Mutations in a minibinder against a Heracleum sosnowskyi transposase-associated domain-containing protein

Target sequence (possibly a single domain of the protein): MTSDRSWVGRYRYDESKYLTEEYKNGVDSFLKFAIDRLKDEDEGLIRCPCQKCGNEYYKDPSDVRLNLYLHGIMQWYTRWDLHGEKEPRFETGTSSGNLGYNDDNI

Starting binder sequence: QSEFIAELLREYLPPLANIFAELFKKNGLPEDLLISIFSNIEEYTPEEITEAFESFLKENPDIPEDQKEEFMDILYVLKTLIRDYRKQ

Computed backbone of the complex, before any changes:
């Protein structure tokens, strides 16, 4: 079951061209999600899902926030696979036993 | 919430000012104006800041359209941050 991410597809400014509270809260939610799932080998860097970076470049979370404000999040990036979100449960039966995603250290 | 907005301004205002400065350098404009505005940014309303830069863009039609669009997104983000900081 995925979190509500409908804010991702919405225009980020209001009629007076301020960032909406919904968008700012959504960016906060994304950053918390990604930071909570950082591993030591990531060295504090996460992929930037802004429309210019397209999840291709790793940046620290402050730079990602600025890019998300300046350029907007990719409008269809509603399941955050590249930031550690796992697929909803179960598709194919028992594929490999797993997995290890909640394995040792997590 | 107000602590969060103050942190945003401390963390992001200098990078935003640097982005503005680079865009002005590319278009041959005096950096002194930008430094003066950002040094006194608390004395301006978000609308005053936006209107000044919109007038600047109107007076400088040689600026490429993609750079104008980048300017406007920077201004919209900046005015949001200033408004939010002042609500504290």
């Amino acid at each position: 079951m995925t979190s509500d991410r409908s804010w991702v597809g919405r225009y980020r400014y209001d009629e007076s061209k301020y960032l909406t509270e919904e968008y700012k809260n959504g960016v906060d939610s994304f950053l918390k999600f990604a930071i909570d799932r950082l591993k030591d080998e990531d060295e504090g860097l996460i992929r930037c899902p802004c429309q210019k970076c397209g999840n291709e470049y790793y940046k620290d979370p402050s730079d990602v926030r600025l890019n998300l404000y300046l350029h907007g999040i990719m409008q269809w990036y509603t399941r955050w696979d590249l930031h550690g979100e796992k697929e909803p449960r179960f598709e194919t039966g028992t594929s490999s036993g797993n997995l290890g995603y909640n394995d040792d250290n997590i | 919430q107000s602590e969060f907005i103050a942190e945003l301004l401390r963390e992001y205002l200098p990078p935003l000012a640097n982005i503005f400065a680079e865009l002005f350098k590319k278009n041959g404009l005096p950096e002194d104006l930008l430094i003066s505005i950002f040094s006194n940014i608390e004395e301006y309303t978000p609308e005053e800041i936006t209107e000044a830069f919109e007038s600047f863009l109107k007076e400088n039609p040689d600026i490429p359209e993609d750079q104008k669009e980048e300017f406007m997104d920077i201004l919209y983000v900046l005015k949001t941050l200033i408004r939010d900081y002042r609500k504290q």

All structures and changes in binding described here were predicted by computation, not measured.

1. The starting binder, which served as the initial reference, received Tyr12→Leu + Val77→Phe + Thr80→Tyr + Asp84→Trp. Tyr12 had rested on target Arg65 and Leu66, and Val77 on target Tyr69 and Leu70. Thr80 had hydrogen-bonded to the backbone of target Leu19, and Asp84 had formed a salt bridge with target Lys24. The set is best thought of as a large downgrade to predicted binding. No reliable binding position emerged, possibly because the new aromatic side chains were too bulky for that face of binder helix 4.

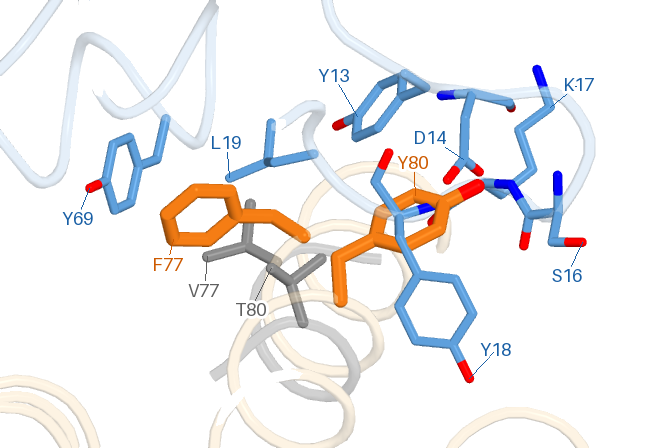
Thr80→Tyr and Val77→Phe superimposed on the reference pose near target Tyr18, Leu19 and Tyr69, with old side chains in gray, new ones in orange and target residues in blue. These views use one predicted model apiece and draw its polar contacts as dashes; the discussion ignores those that don't recur across predictions.

2. Glu11→Ser + Ile19→Ser altered binder helix 1, where Glu11 had hydrogen-bonded to target Ser62 and Ile19 had grazed target Leu70. The pair seemed to leave predicted affinity about intact, and the reference was kept. Neither serine made a lasting contact, which suggested that the bond from Glu11 was dispensable.

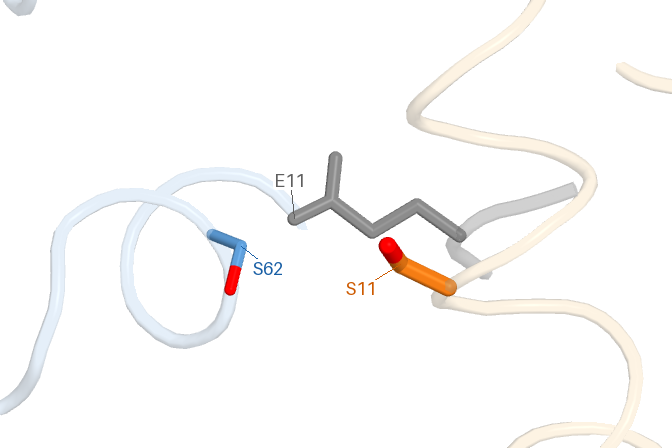
Glu11→Ser beside target Ser62.

3. Tyr12→Leu + Asp73→Asn replaced the tyrosine lying against target Arg65 and Leu66, and a helix 4 aspartate that had a salt bridge to target Arg12 and a hydrogen bond to target Tyr13. What happened to computed binding was that it roughly stayed put, as did the reference. Leu12 still reached target Leu66, while binder Leu16 lost target Leu70. Asn73 gave up the salt bridge but kept the hydrogen bond, so a charge at this position appeared unnecessary.

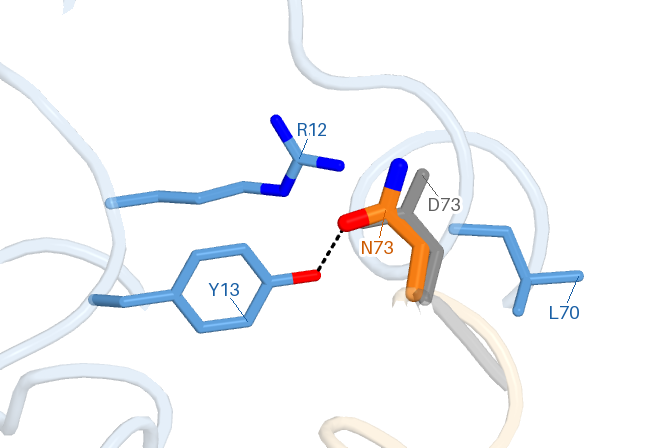
Asp73→Asn with target Arg12, Tyr13 and Leu70.

4. Glu11→Ile + Ile74→His changed the glutamate bonded to target Ser62 and a helix 4 isoleucine seated on target Leu70. The pair amounted to an upgrade to predicted binding, and this design became the reference. Ile11 only brushed target Leu66, and His74 stayed on target Leu70. These contacts did not explain the gain, and neither mutation could be credited alone.

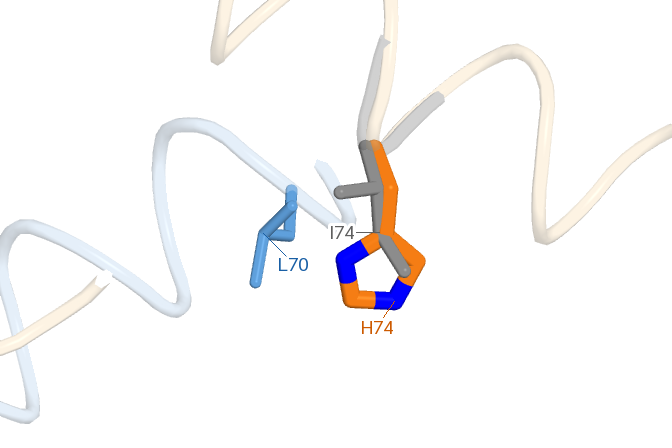
Ile74→His beside target Leu70.

5. Glu47→Ile + Tyr76→Arg + Arg83→Glu + Asp84→Asn spanned binder helices 3 and 4. Glu47 had hydrogen-bonded to target Tyr18, and Tyr76 had lain against target Tyr13 and Lys17. Arg83 had touched target Tyr18 and paired with target Glu21, while Asp84 had paired with target Lys24. The mutations seemed to diminish modelled affinity sharply and were dropped. The binder could not be placed with confidence. Removing the salt bridges, an aromatic contact and a hydrogen bond together plausibly left too little to hold it.

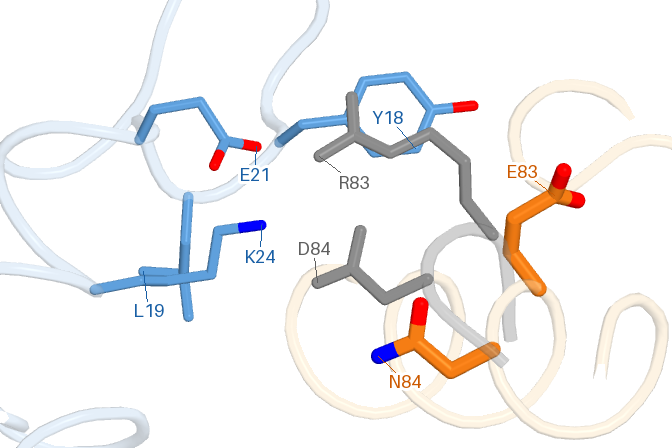
Arg83→Glu and Asp84→Asn superimposed on the reference pose near target Tyr18, Glu21 and Lys24.

6. Tyr76→Leu + Lys79→Glu affected adjacent turns of helix 4. Tyr76 had contacted target Tyr13 and Lys17, and Lys79 had run along target Lys17 and Tyr18 while hydrogen-bonding to the backbone of target Ser16. Predicted binding went down steeply, and the reference stood. The arrangement of the complex was uncertain. Glutamate cannot donate a hydrogen bond as lysine does, and leucine lacks the broad face of tyrosine, so either change may have contributed.

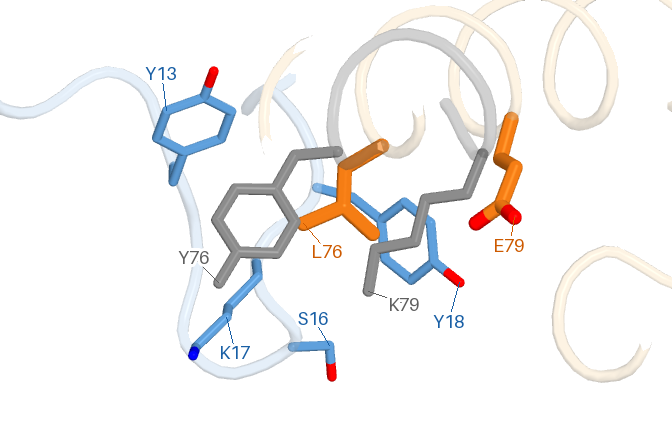
Tyr76→Leu and Lys79→Glu with target Tyr13, Ser16, Lys17 and Tyr18.

7. Phe20→Leu + Asp73→Leu exchanged a helix 1 residue with no regular target partner and the aspartate that engaged target Arg12 and Tyr13. This can be thought of as a downgrade to modelled binding, and it was not retained. Leu20 found no partner, Leu73 merely skimmed target Arg12, Tyr13 and Leu70, and binder Leu8 lost target Arg65. Since asparagine had been tolerated at position 73, the missing hydrogen bond was a likelier cause than the missing charge.

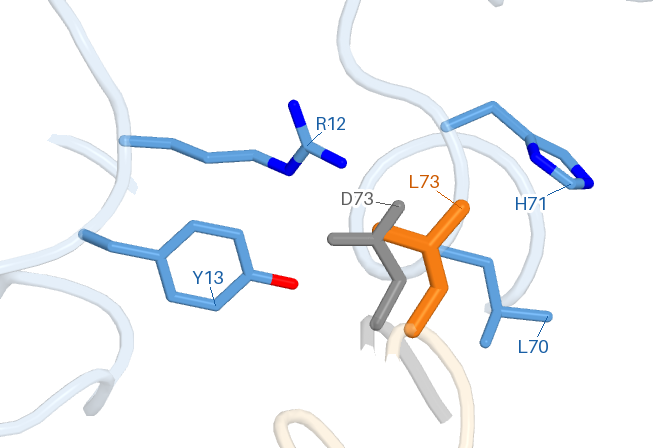
Asp73→Leu among target Arg12, Tyr13, Leu70 and His71.

8. Leu8→Met + Val77→Ala changed two hydrophobic contacts with a target helix. Leu8, in helix 1, had leaned on target Arg65 and Leu66, and Val77 on target Tyr69 and Leu70. The pair seemed to reduce predicted affinity greatly and was discarded. Met8 held no stable contact, and Ala77 reached only target Leu70. Binder Phe4, Tyr12 and Asp73 also lost their respective interactions with target Arg65, Leu66 and Arg12. A poorer fit at either mutated site may have loosened the wider interface.

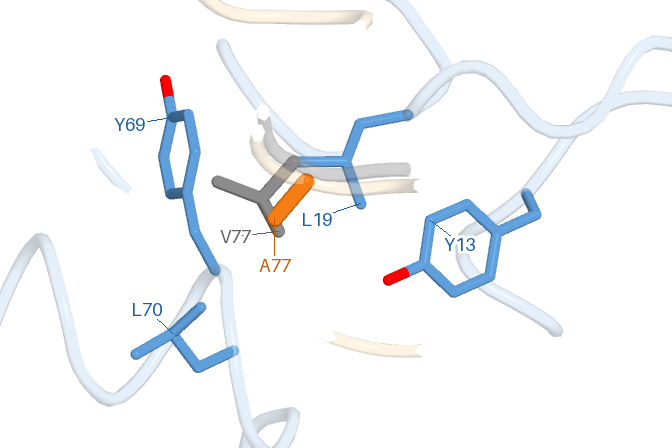
Val77→Ala with target Tyr13, Leu19, Tyr69 and Leu70.

9. Asp73→Tyr + Tyr76→Gln replaced two neighbours of target Tyr13, of which Asp73 had also paired with target Arg12 and Tyr76 had also met target Lys17. What happened to computed binding was that it fell a long way, leaving the reference unchanged. Tyr73 touched target Tyr13 without the former polar bonds, and Gln76 kept the same partners. Binder Phe4 and Leu8 parted from target Arg65, and binder Leu81 from target Tyr69, suggesting that the binder had shifted.

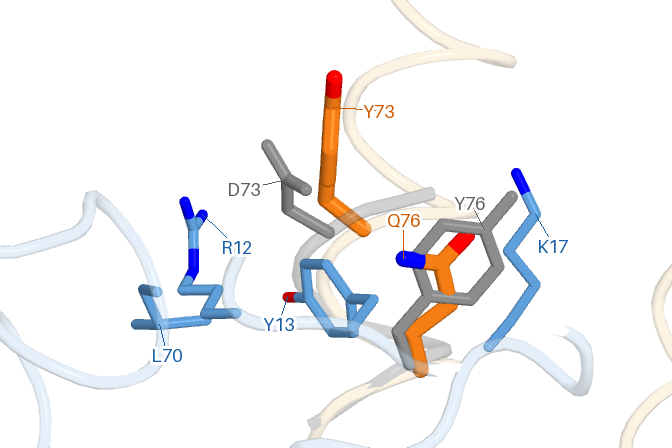
Asp73→Tyr and Tyr76→Gln with target Arg12, Tyr13 and Lys17.

10. Leu8→Glu + Glu47→Gly + Glu70→Met + Asp73→Leu involved three binder helices. Leu8 had contacted target Arg65 and Leu66, Glu47 target Tyr18, and Asp73 target Arg12 and Tyr13, whereas Glu70 had no consistent partner. The combination counted as a downgrade to predicted binding and was set aside. Glu8, Gly47 and Met70 made no lasting contacts, Leu73 grazed its predecessor's partners, and binder Phe4 lost target Arg65. The result resembled design 7, consistent with a cost from the shared Asp73→Leu, although the other losses may also have mattered.

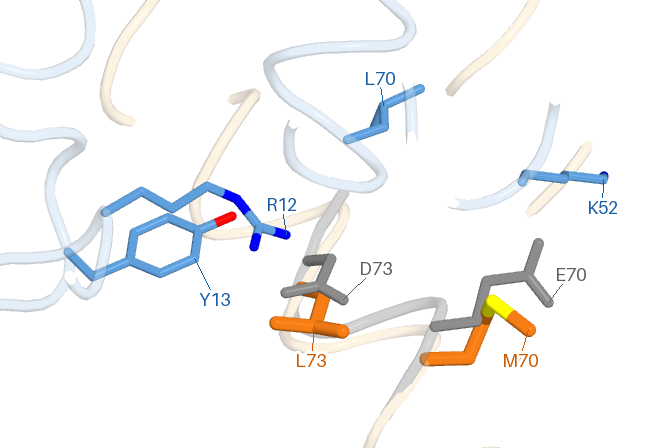
Asp73→Leu and Glu70→Met with target Arg12, Tyr13, Lys52 and Leu70.

11. Ile11→Ala + Asp84→Asn shortened a residue lightly touching target Leu66 and neutralized one that paired with target Lys24 while lying near the like-charged target Glu21. The mutations seemed to diminish expected affinity severely and were not kept. Ala11 lost contact, and Asn84 held target Lys24 by a hydrogen bond. Binder Arg83 lost its salt bridge to target Glu21, and binder Phe4 and Leu8 left target Arg65. Weaker charge pairing, thinner helix 1 packing or both could have been responsible.

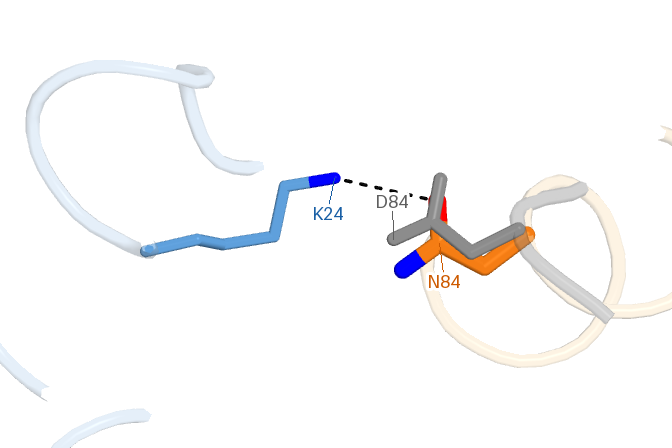
Asp84→Asn beside target Lys24.

12. Pro15→Lys + Leu34→Val fell in helices 1 and 2, at positions with no persistent target contact in the reference. Modelled binding went up, and this design became the reference. Neither new residue engaged the target, so the contacts offered no explanation. Proline disrupts helical hydrogen bonding, and its removal may have steadied helix 1, but the two mutations were not tested apart.

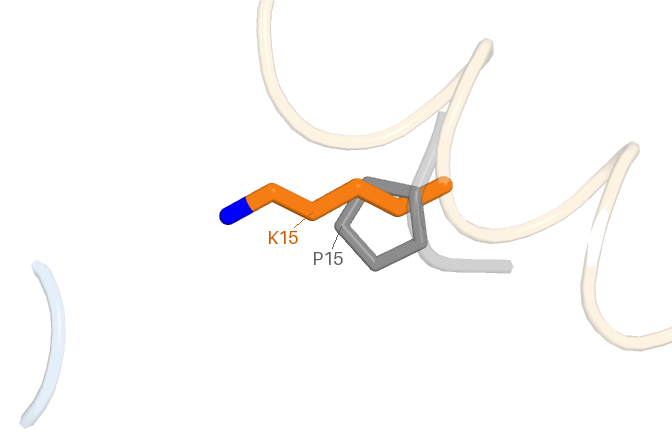
Pro15→Lys, with no target residue near enough to be drawn.

13. In Phe4→Tyr + Tyr12→Leu + Pro30→Ser + Leu33→Phe, the helix 1 residues Phe4 and Tyr12 had touched target Arg65 and Leu66, respectively. Pro30, in a loop, and Leu33, in helix 2, had no regular partners. The set can be regarded as an upgrade to computed binding, and it was carried forward as the reference. Tyr4 stayed on target Arg65, Leu12 brushed target Leu70, and Ser30 and Phe33 remained unengaged. Binder Leu8 gained target Leu66 and Tyr69, and binder Ile11 settled against target Leu66, so closer seating of helix 1 was a plausible reason.

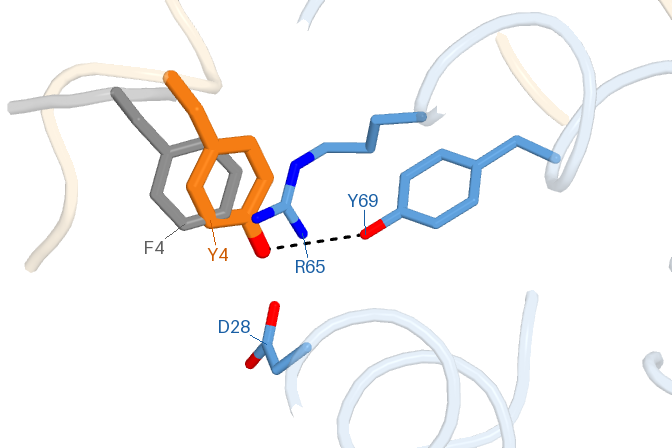
Phe4→Tyr with target Asp28, Arg65 and Tyr69.

14. His74→Phe + Arg83→Ile made helix 4 more hydrophobic. His74 had sat on target Leu70, and Arg83 on target Tyr18, close to the like charge of target Lys24. The pair seemed to lower predicted affinity, and the reference was kept. Both packing contacts survived and the charge conflict disappeared, so the contacts did not account for the decline.

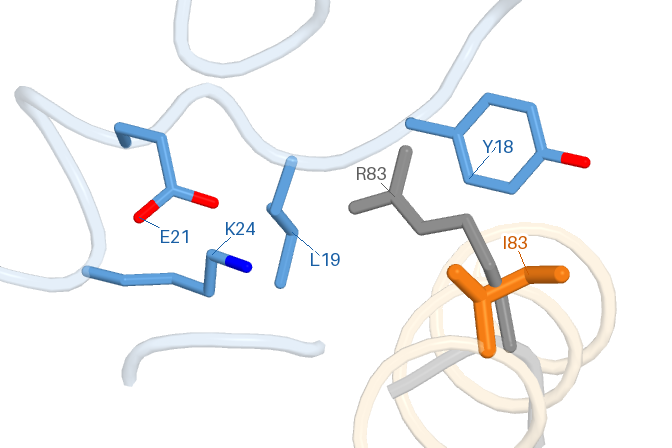
Arg83→Ile with target Tyr18, Leu19, Glu21 and Lys24.

15. His74→Arg + Arg83→Lys put flexible, basic side chains at the same sites, which had faced target Leu70 and Tyr18. What happened to modelled binding was that it went down, and the design was not adopted. Arg74 and Lys83 retained those partners. Together with design 14, this suggested that the particular shape or bonding pattern of histidine, arginine or both mattered more than general polarity.

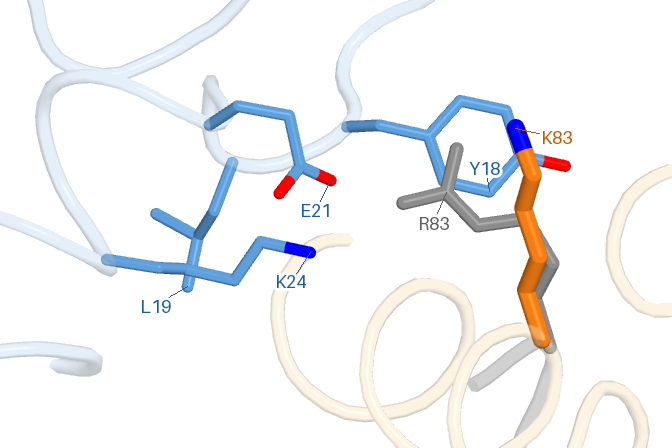
Arg83→Lys with target Tyr18, Leu19, Glu21 and Lys24.

16. Glu7→Leu + Thr80→Tyr replaced a helix 1 glutamate hydrogen-bonded to target Ser62 and the threonine bonded to the backbone of target Leu19. The pair represented a large downgrade to predicted binding and was rejected. Leu7 touched target Ser62, and Tyr80 lay against target Tyr18 and Leu19, but neither kept its hydrogen bond. Binder Leu8 lost target Leu66, and binder Asp84 lost its salt bridge to target Lys24. A bulky ring at position 80, also present in design 1, may have displaced the end of helix 4.

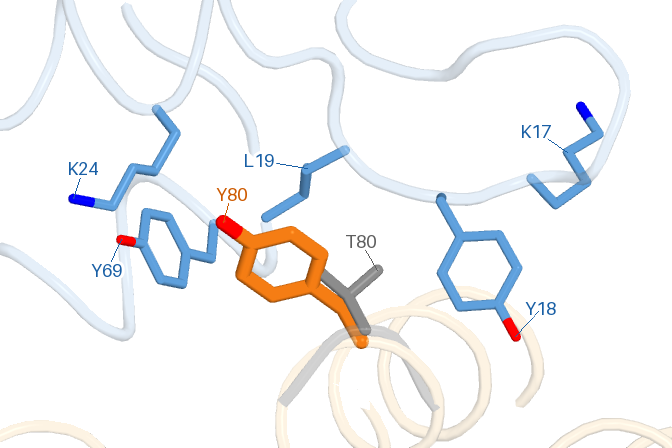
Thr80→Tyr with target Tyr18, Leu19, Lys24 and Tyr69.

Design 13 was the best overall, with a confidently modelled interface and far better predicted binding than the starting binder. It carried Phe4→Tyr + Glu11→Ile + Tyr12→Leu + Pro15→Lys + Pro30→Ser + Leu33→Phe + Leu34→Val + Ile74→His.

Final binder sequence: QSEYIAELLRILLPKLANIFAELFKKNGLSEDFVISIFSNIEEYTPEEITEAFESFLKENPDIPEDQKEEFMDHLYVLKTLIRDYRKQ

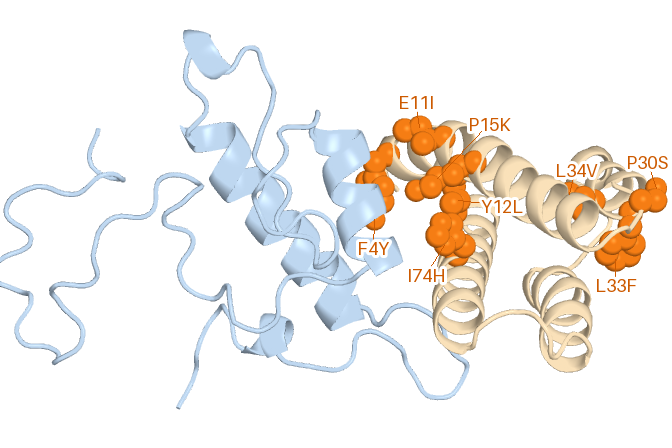
The final complex, with the target in pale blue, the binder in pale orange and side chains that differ from the start as orange spheres.

The predictions favored an interface carried by binder helices 1 and 4, although each positional preference is an inference from grouped mutations. Target Arg65, Leu66, Tyr69 and Leu70 were best covered by an aromatic residue at binder position 4, aliphatic residues at 8, 11 and 81, histidine at 74 and a compact valine at 77. Along the target loop from Arg12 to Leu19, the predictions favored a small hydrogen-bonding residue at binder position 73, tyrosine at 76, lysine at 79, threonine at 80 and arginine at 83. Acidic binder residues at 7, 47, 70 and 84 completed the final interface, meeting target Ser62, Tyr18, Lys52 and Lys24, respectively. The predictions disfavored designs that put leucine or tyrosine at 73, resized Val77, enlarged Thr80, neutralized Asp84, or replaced Leu8, Tyr76 or Arg83 of the binder. Predicted gains came with remodelling helix 1 and sites away from the interface while preserving the polar contacts of helix 4.